Engineer: The target is nicotinate-nucleotide adenylyltransferase: MSKAKLAVYGGAFNPPHAGHAQVMAALLPQAKQVLVVPSFCHPFGKQMVDFDLRVQWLEKIVGVFNEPRLVVDDCERELFRRKSPIFSIDLLRFIADRFGLDKKDVALVMGEDNLKVLHTFHGYQAIMDEFSVVTMPETINVHSTMIRDALKAGGDIPSSWIAPGLRMTDYRVFADTGRMSSDQSLKSA

The starting design is a 64-residue minibinder: FNSEMEKALAFIKEKDPELYKVQKKAYDLAIKLYKEGKYDEFKKVFDEMWKTYDEFVEKLKEEN

Backbone model:
């Protein structure tokens, strides 16, 4: 096992949830430091909660760990001014340069969903040639889309989906004021 | 479905709406192929989409 000096755990975290926290916990024995890196922008320009709020949520989650090796990094704000769109290869190169690390000591974290996922990334070969990859096993079955959908429908979410450090009220920003009644047909199924 | 390709599509839409229409149709096809378990065809479509994107970006460099 090659232990990376720095693991880069990127994602929209829109919102972060218990599954993300489980990945953070699982990464700690596999790297000397773990960076949690929220995406600055959604691919089509909107549908993500404000970047600063997502950073605040992640800071609350990370704080529960009380682990100095696990850090939230808002660096995509700066990187976005230099390049958009930001692909994983761009983020990895930016972080390695910023920390003065050999690229091989920086690892991209990705979930174990499908063997084909990484090869669909922009610059896949460069990622494999220059950096390391850490694949995480399947975690609890919760996704940010499930949370957003449940709250848009006017319901609450299971407490088991709530990330440590957050409360149900943190998630209620996803309750859509203009669409709650339009979801009644989905509940009848 | 694939956040990296979606980022590329949004960028193309801003710069070249006609190319966007073509790439969006290819993306929708790729998603359908993946859901149908036709992974070899999915990969071929996706590889061609990235090739097209890279060529597009190369041409834009003359505008810097």
């Amino acid at each position: 096992m090659s232990k990376a000096k720095l693991a880069v755990y990127g994602g929209a975290f829109n919102p972060p949830h218990a599954g993300h926290a489980q990945v953070m916990a699982a990464l700690l024995p596999q790297a000397k430091q773990v960076l949690v890196v929220p995406s600055f922008c959604h691919p089509f320009g909107k549908q993500m909660v404000d970047f600063d709020l997502r950073v605040q949520w992640l800071e609350k989650i990370v704080g529960v760990f009380n682990e100095p090796r696990l850090v939230v990094d808002d660096c995509e704000r700066e990187l976005f001014r230099r390049k958009s769109p930001i692909f994983s290869i761009d983020l990895l190169r930016f972080i390695a340069d910023r920390f003065g690390l050999d690229k091989k000591d920086v690892a991209l974290v990705m979930g174990e969903d499908n063997l084909k996922v990484l090869h669909t990334f922009h610059g896949y070969q460069a990622i494999m040639d220059e950096f390391s990859v850490v694949t995480m096993p399947e975690t609890i079955n919760v996704h940010s889309t499930m949370i957003r959908d449940a709250l848009k429908a006017g319901g609450d979410i299971p407490s088991s989906w709530i990330a440590p450090g957050l409360r149900m009220t943190d998630y209620r920003v996803f309750a859509d004021t203009g669409r709650m009644s339009s979801d009644q047909s989905l509940k009848s199924a | 479905f694939n956040s990296e390709m979606e980022k590329a599509l949004a960028f193309i839409k801003e710069k070249d709406p006609e190319l966007y229409k073509v790439q969006k149709k290819a993306y929708d096809l790729a998603i359908k192929l993946y859901k149908e378990g036709k992974y070899d065809e999915f990969k071929k479509v996706f590889d061609e989409m990235w090739k097209t994107y890279d060529e597009f970006v190369e041409k834009l460099k003359e505008e810097n």

How does it sit?

Analyst: All structures and binding changes here are computed by a model, not measured. In the binder's first helix, Glu4 lies against target Phe87 and Phe121 and hydrogen-bonds to Ser88 and the His122 backbone. Binder Lys7 reaches target Pro43, Pro85 and Phe87 and bonds to the Ile86 backbone. In the third helix, Trp50 and Tyr53 meet target Phe87 and His122, while Phe42, Lys43 and Phe46 cover target His119 and Thr120.

Engineer: With that as the template, what would you expect from changing binder alanine 8 to valine, tyrosine 39 to tryptophan and tyrosine 53 to methionine?

Analyst: Weaker predicted binding, so the template stays. Binder Tyr53 rests on target Phe87 and His122, whereas Ala8 only grazes the target and Tyr39 makes no lasting contact. Losing an aromatic ring there may be costly, but the variant has no reliable pose to confirm it.

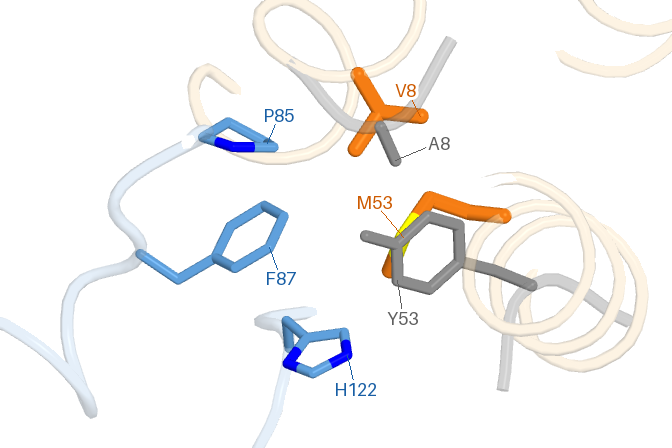
Tyrosine 53 to methionine and alanine 8 to valine, with old side chains gray, new ones orange, and target Pro85, Phe87 and His122 blue. The close-ups each come from a single predicted structure, whose polar contacts are dashed; only those that persist from model to model count as bonds in the text.

Engineer: What is the expected outcome of asparagine 2 to aspartate, lysine 7 to glycine and valine 57 to lysine?

Analyst: Binding is expected to diminish, and none is kept. The variant's placement is uncertain. Glycine removes the chain that binder Lys7 lays across target Pro43, Pro85 and Phe87, and may loosen the helix. Binder Asn2's hydrogen bond to target Thr120 could also suffer.

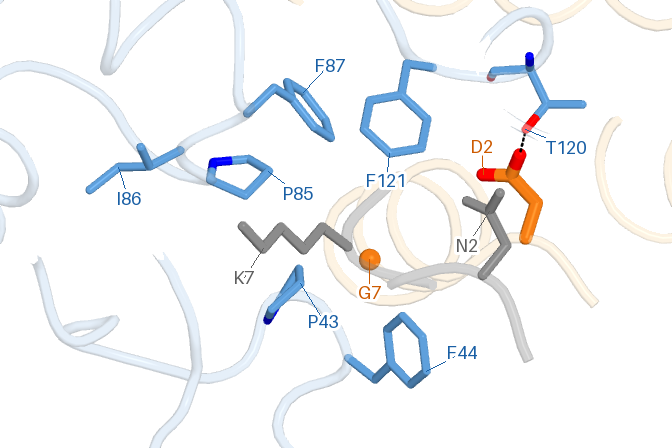
Lysine 7 to glycine and asparagine 2 to aspartate, with target Pro43, Pro85, Ile86, Phe87 and Thr120.

Engineer: Is changing glutamate 6 to isoleucine, alanine 8 to leucine and leucine 9 to isoleucine harmful or helpful?

Analyst: Very harmful, by prediction, so the template stands. Binder Glu6 and Leu9 lean on target Phe44, and no dependable arrangement emerges after the replacements. A later step tolerates isoleucine 6, which casts more suspicion on the other two.

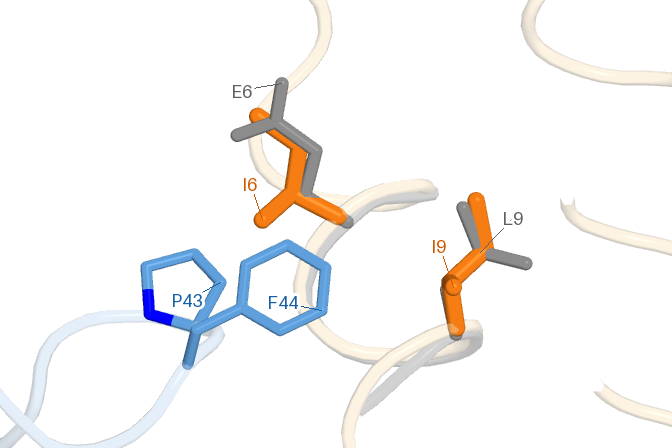
Glutamate 6 to isoleucine and leucine 9 to isoleucine, overlaid on the template's pose beside target Pro43 and Phe44.

Engineer: Predict the consequence for target engagement of glutamate 4 to asparagine, glutamate 6 to tyrosine and lysine 43 to arginine.

Analyst: Much weaker predicted engagement, and all are dropped. The model cannot place this variant with confidence. Asparagine is shorter than glutamate and neutral, so it may not sustain the bonds to target Ser88 and His122, though the other replacements also alter contacting residues.

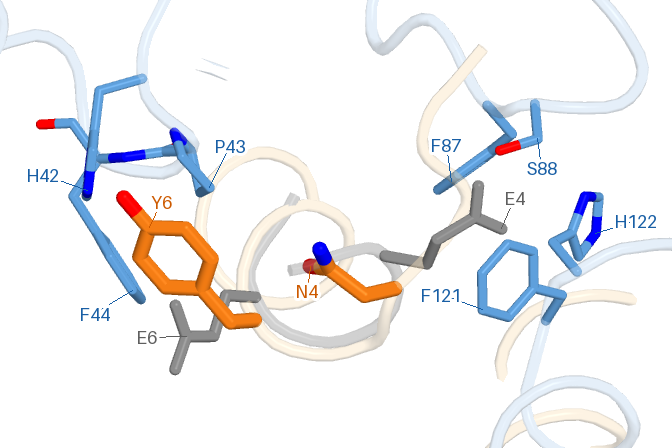
Glutamate 4 to asparagine and glutamate 6 to tyrosine, overlaid on the template's pose with target Phe44, Phe87, Ser88 and His122.

Engineer: What would phenylalanine 1 to isoleucine, proline 17 to glutamate and lysine 43 to glutamate do to binding, if anything?

Analyst: They are predicted to strengthen it, and all three enter the template. Binder Glu43 keeps lysine's contact with target His119 and adds a hydrogen bond, a natural pairing of carboxylate and imidazole. Binder Asn2 also gains a bond to the target's Thr120 backbone, and binder Ala10 reaches target Pro43. Positions 1 and 17 stay off the interface, but their contribution cannot be separated out.

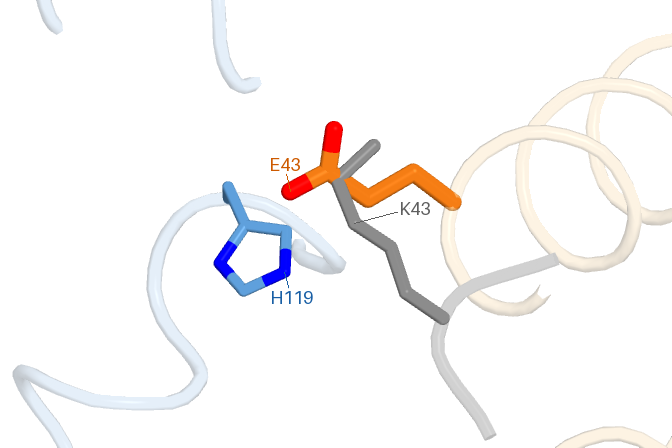
Lysine 43 to glutamate beside target His119.

Engineer: What outcome is expected from asparagine 2 to histidine, phenylalanine 42 to glycine and aspartate 54 to leucine?

Analyst: Greatly diminished binding in the model, so the template is unchanged. Binder Asn2 and Phe42 both touch target Thr120, and binder Asp54 bonds to target His122. Leucine's side chain cannot make that bond and glycine offers little packing, which are plausible causes, although no trustworthy pose is available.

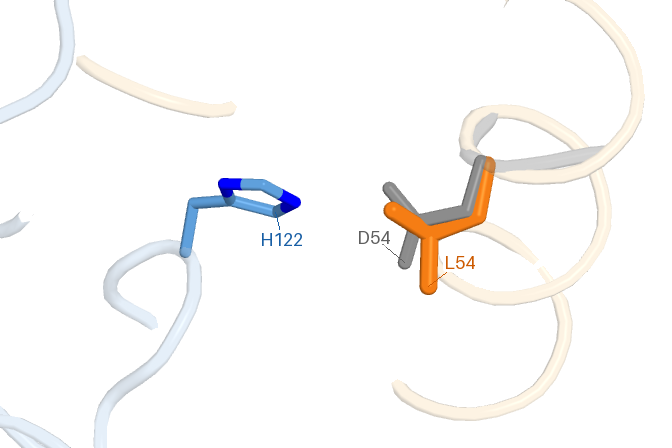
Aspartate 54 to leucine, overlaid on the template's pose beside target His122.

Engineer: Do glutamate 6 to isoleucine, phenylalanine 11 to leucine and phenylalanine 42 to isoleucine harm or help?

Analyst: Neither, apparently: predicted binding is about level, and they are not adopted. The smaller side chains at binder 11 and 42 only brush target Pro85 and Thr120, respectively, while position 6 remains marginal. Target His119 loses its bond to binder Glu43 but gains one to the binder's Tyr39 backbone, perhaps compensating.

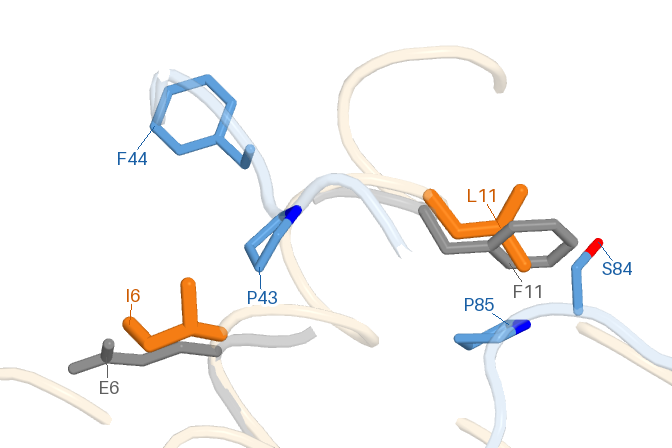
Glutamate 6 to isoleucine and phenylalanine 11 to leucine, with target Pro43, Phe44, Ser84 and Pro85.

Engineer: Predict how engagement responds to glutamate 4 to arginine, glutamate 43 to arginine and aspartate 54 to proline.

Analyst: It is computed to be far weaker, so the template holds. These three acids hydrogen-bond to target Ser88, His119 and His122. Two charge reversals and a proline within a helix could each disrupt that, and without a credible pose the blame stays shared.

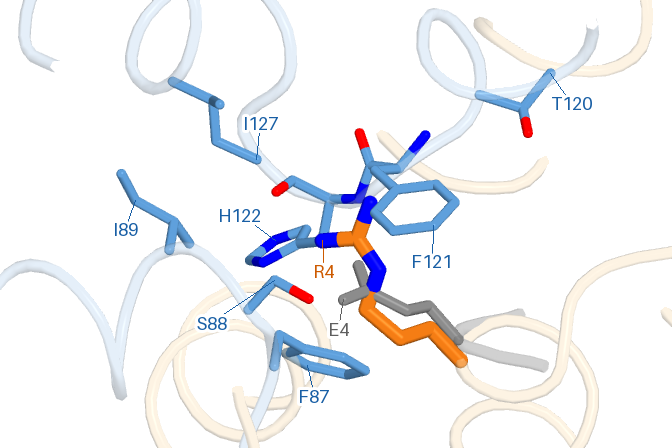
Glutamate 4 to arginine, overlaid on the template's pose with target Phe87, Ser88, Phe121 and His122.

Engineer: What would you expect phenylalanine 46 to methionine, methionine 49 to alanine and glutamate 62 to lysine to do?

Analyst: Strengthen predicted binding greatly, and this becomes the template. Where binder Phe46 meets target Thr120, Met46 spans both His119 and Thr120, perhaps because a flexible chain fits that helix better. Binder Met5 now touches target Thr120, and binder Asp47 bonds to target Tyr124. Binder Trp50 shifts its bond from the target's Thr120 backbone to that of His119, while the bonds gained earlier by binder Asn2 and Glu43 disappear. Positions 49 and 62 have no stable contact but may help indirectly.

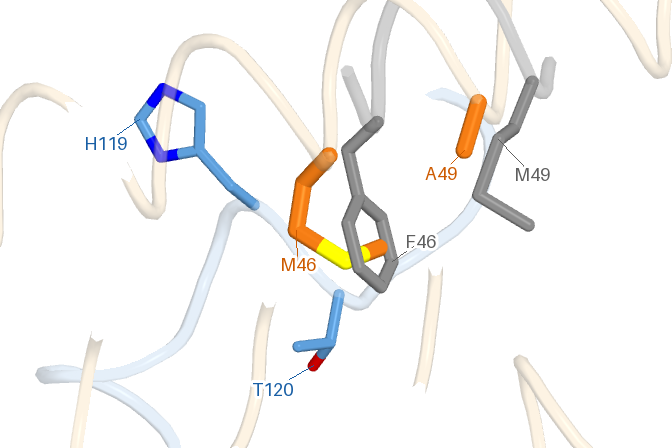
Phenylalanine 46 to methionine and methionine 49 to alanine, with target His119 and Thr120.

Engineer: What is the expected outcome of lysine 13 to arginine, phenylalanine 42 to tryptophan and methionine 46 to proline?

Analyst: Sharply diminished predicted binding, and none carries forward. Binder Phe42 and Met46 together cover target Val117, His119 and Thr120, whereas binder Lys13 is peripheral. The pose is unresolved, but proline probably distorts the third helix and tryptophan may crowd the patch.

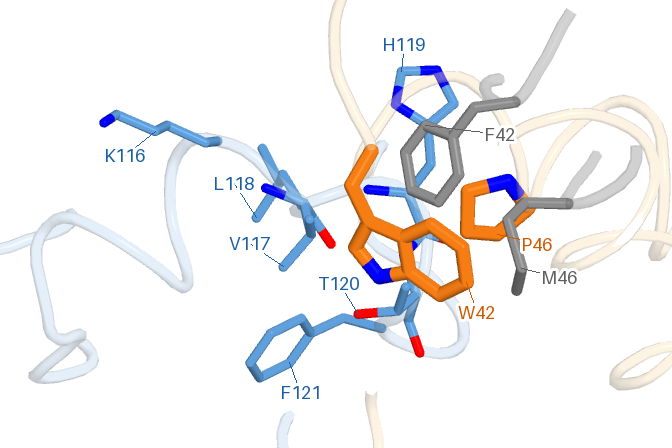
Phenylalanine 42 to tryptophan and methionine 46 to proline, overlaid on the template's pose with target Val117, His119 and Thr120.

Engineer: Are lysine 7 to arginine, glutamate 43 to leucine and aspartate 54 to glutamate harmful or helpful?

Analyst: Harmful, the model suggests, so the template remains. Binder Arg7 adds a bond to target Ser39 and trades Pro85 for Phe87, while binder Leu43 and Glu54 keep their partners. Binder Trp50 loses target Phe87 and binder Phe42 loses target Val117. Those losses may matter, but with gains at target Asn114 and Lys116, the contacts give no clear explanation.

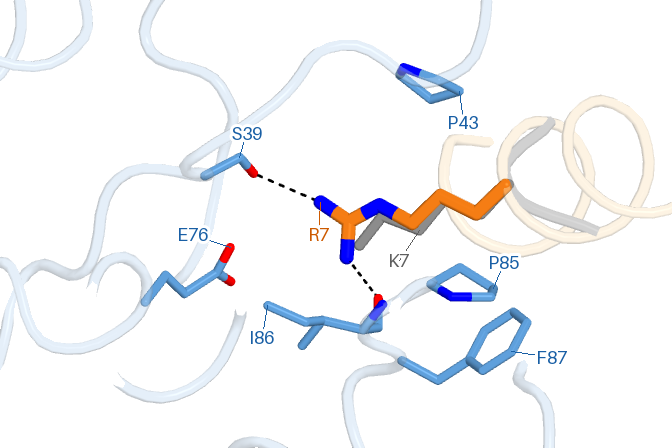
Lysine 7 to arginine, with target Ser39, Pro43, Pro85, Ile86 and Phe87.

Engineer: Predict the consequence of glutamate 4 to arginine, alanine 10 to asparagine and methionine 46 to tyrosine.

Analyst: Much weaker modelled engagement, and the step is discarded. No convincing pose forms. Arginine again removes the acid facing target Ser88, asparagine puts a polar group where alanine meets target Pro43 and Phe44, and tyrosine returns a rigid ring to binder position 46. Any of these could contribute.

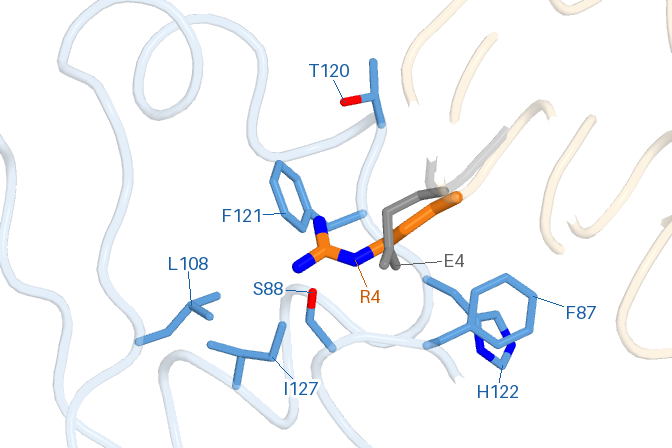
Glutamate 4 to arginine, overlaid on the template's pose with target Phe87, Ser88, Thr120 and His122.

Engineer: What would glutamate 6 to leucine, alanine 8 to glutamine and aspartate 54 to glycine do to binding?

Analyst: Weaken it greatly, by prediction, so the template stays. Binder Leu6 still touches target Pro43, but binder Gln8 leaves target Phe87 for a bond to the Thr120 backbone. Target His122 loses its bonds from binder positions 4 and 54, and target Thr120 loses its bond from binder Asn2 and its packing with Met5. New bonds to target Asp113 and Asn114 apparently do not compensate.

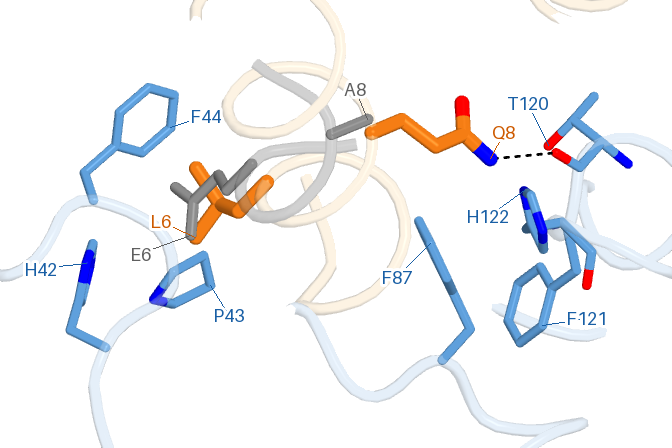
Glutamate 6 to leucine and alanine 8 to glutamine, with target Pro43, Phe87, Thr120 and His122.

Engineer: What outcome do you expect from glutamate 4 to aspartate, aspartate 47 to glutamate and lysine 61 to glutamate?

Analyst: Essentially unchanged predicted binding, and the template is retained. Binder Asp4 reproduces glutamate's contacts, including the bonds to target Ser88 and His122, and binder Glu47 still bonds to target Tyr124. Position 61 stays clear. The carboxylates seem to matter more than their exact reach.

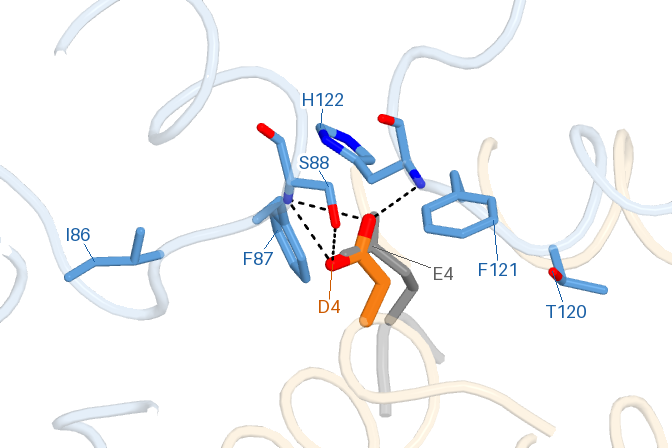
Glutamate 4 to aspartate, with target Phe87, Ser88, Phe121 and His122.

Engineer: Is changing glutamate 4 to phenylalanine, glutamate 43 to lysine and lysine 61 to glutamate harmful or helpful?

Analyst: Very harmful in the prediction, and none is kept. The binder sits differently, with its Phe4 against target Leu35, Val71 and Phe99. Binder Lys43 forms a salt bridge with target Asp102, and binder Glu61 pairs with target Arg69 but lies near like-charged Glu67. Losing the hydrogen bonds at position 4 may release the original pose.

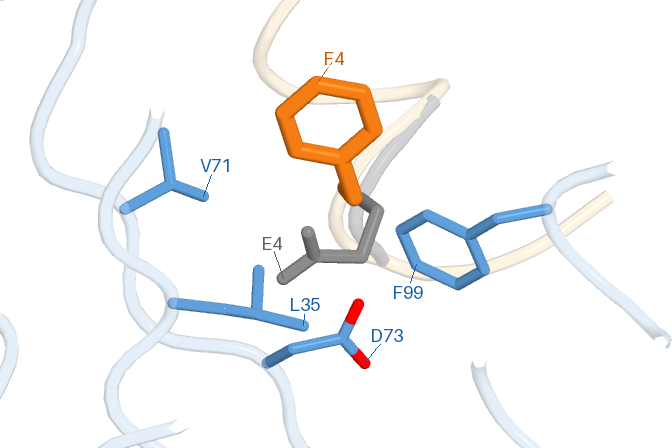
Glutamate 4 to phenylalanine, with the template overlaid on the variant's pose near target Leu35, Val71, Asp73 and Phe99.

Engineer: Which design comes out best overall?

Analyst: The one from the ninth step, predicted to bind far better than the start, with a confidently modelled interface. It carries Ile1, Glu17, Glu43, Met46, Ala49 and Lys62: INSEMEKALAFIKEKDEELYKVQKKAYDLAIKLYKEGKYDEFEKVMDEAWKTYDEFVEKLKKEN

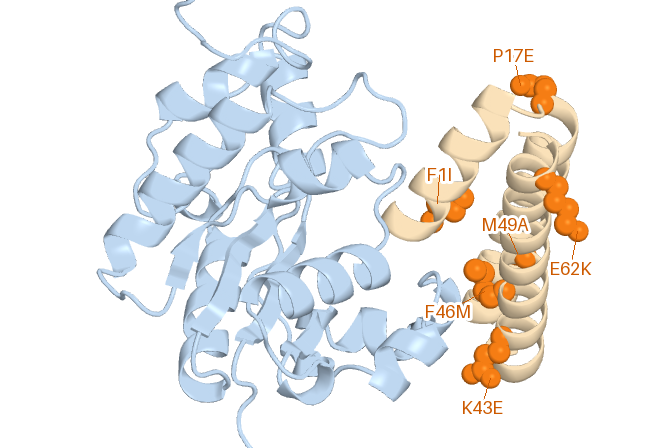
The whole final complex, with the target pale blue, the binder pale orange and side chains that differ from the start as orange spheres.

Engineer: What does this target want from a binder?

Analyst: The predictions favor an acid at binder position 4, either glutamate or aspartate, bonding to target Ser88 and the His122 backbone. Nearby, they favor binder Lys7 along the target's Pro43 and Pro85 loops, with small residues at 8 and 10.

On the binder's third helix, they favor aromatic Trp50 and Tyr53 against target Phe87 and His122. Binder Met46, Glu43 and a hydrophobic residue at 42 suit the patch around target His119 and Thr120, and acids at binder 47 and 54 reach target Tyr124 and His122.

They disfavor neutral or positive residues at binder position 4, and glycine or proline in the contacting helices. Every replacement comes in a group, so each of these preferences is an inference.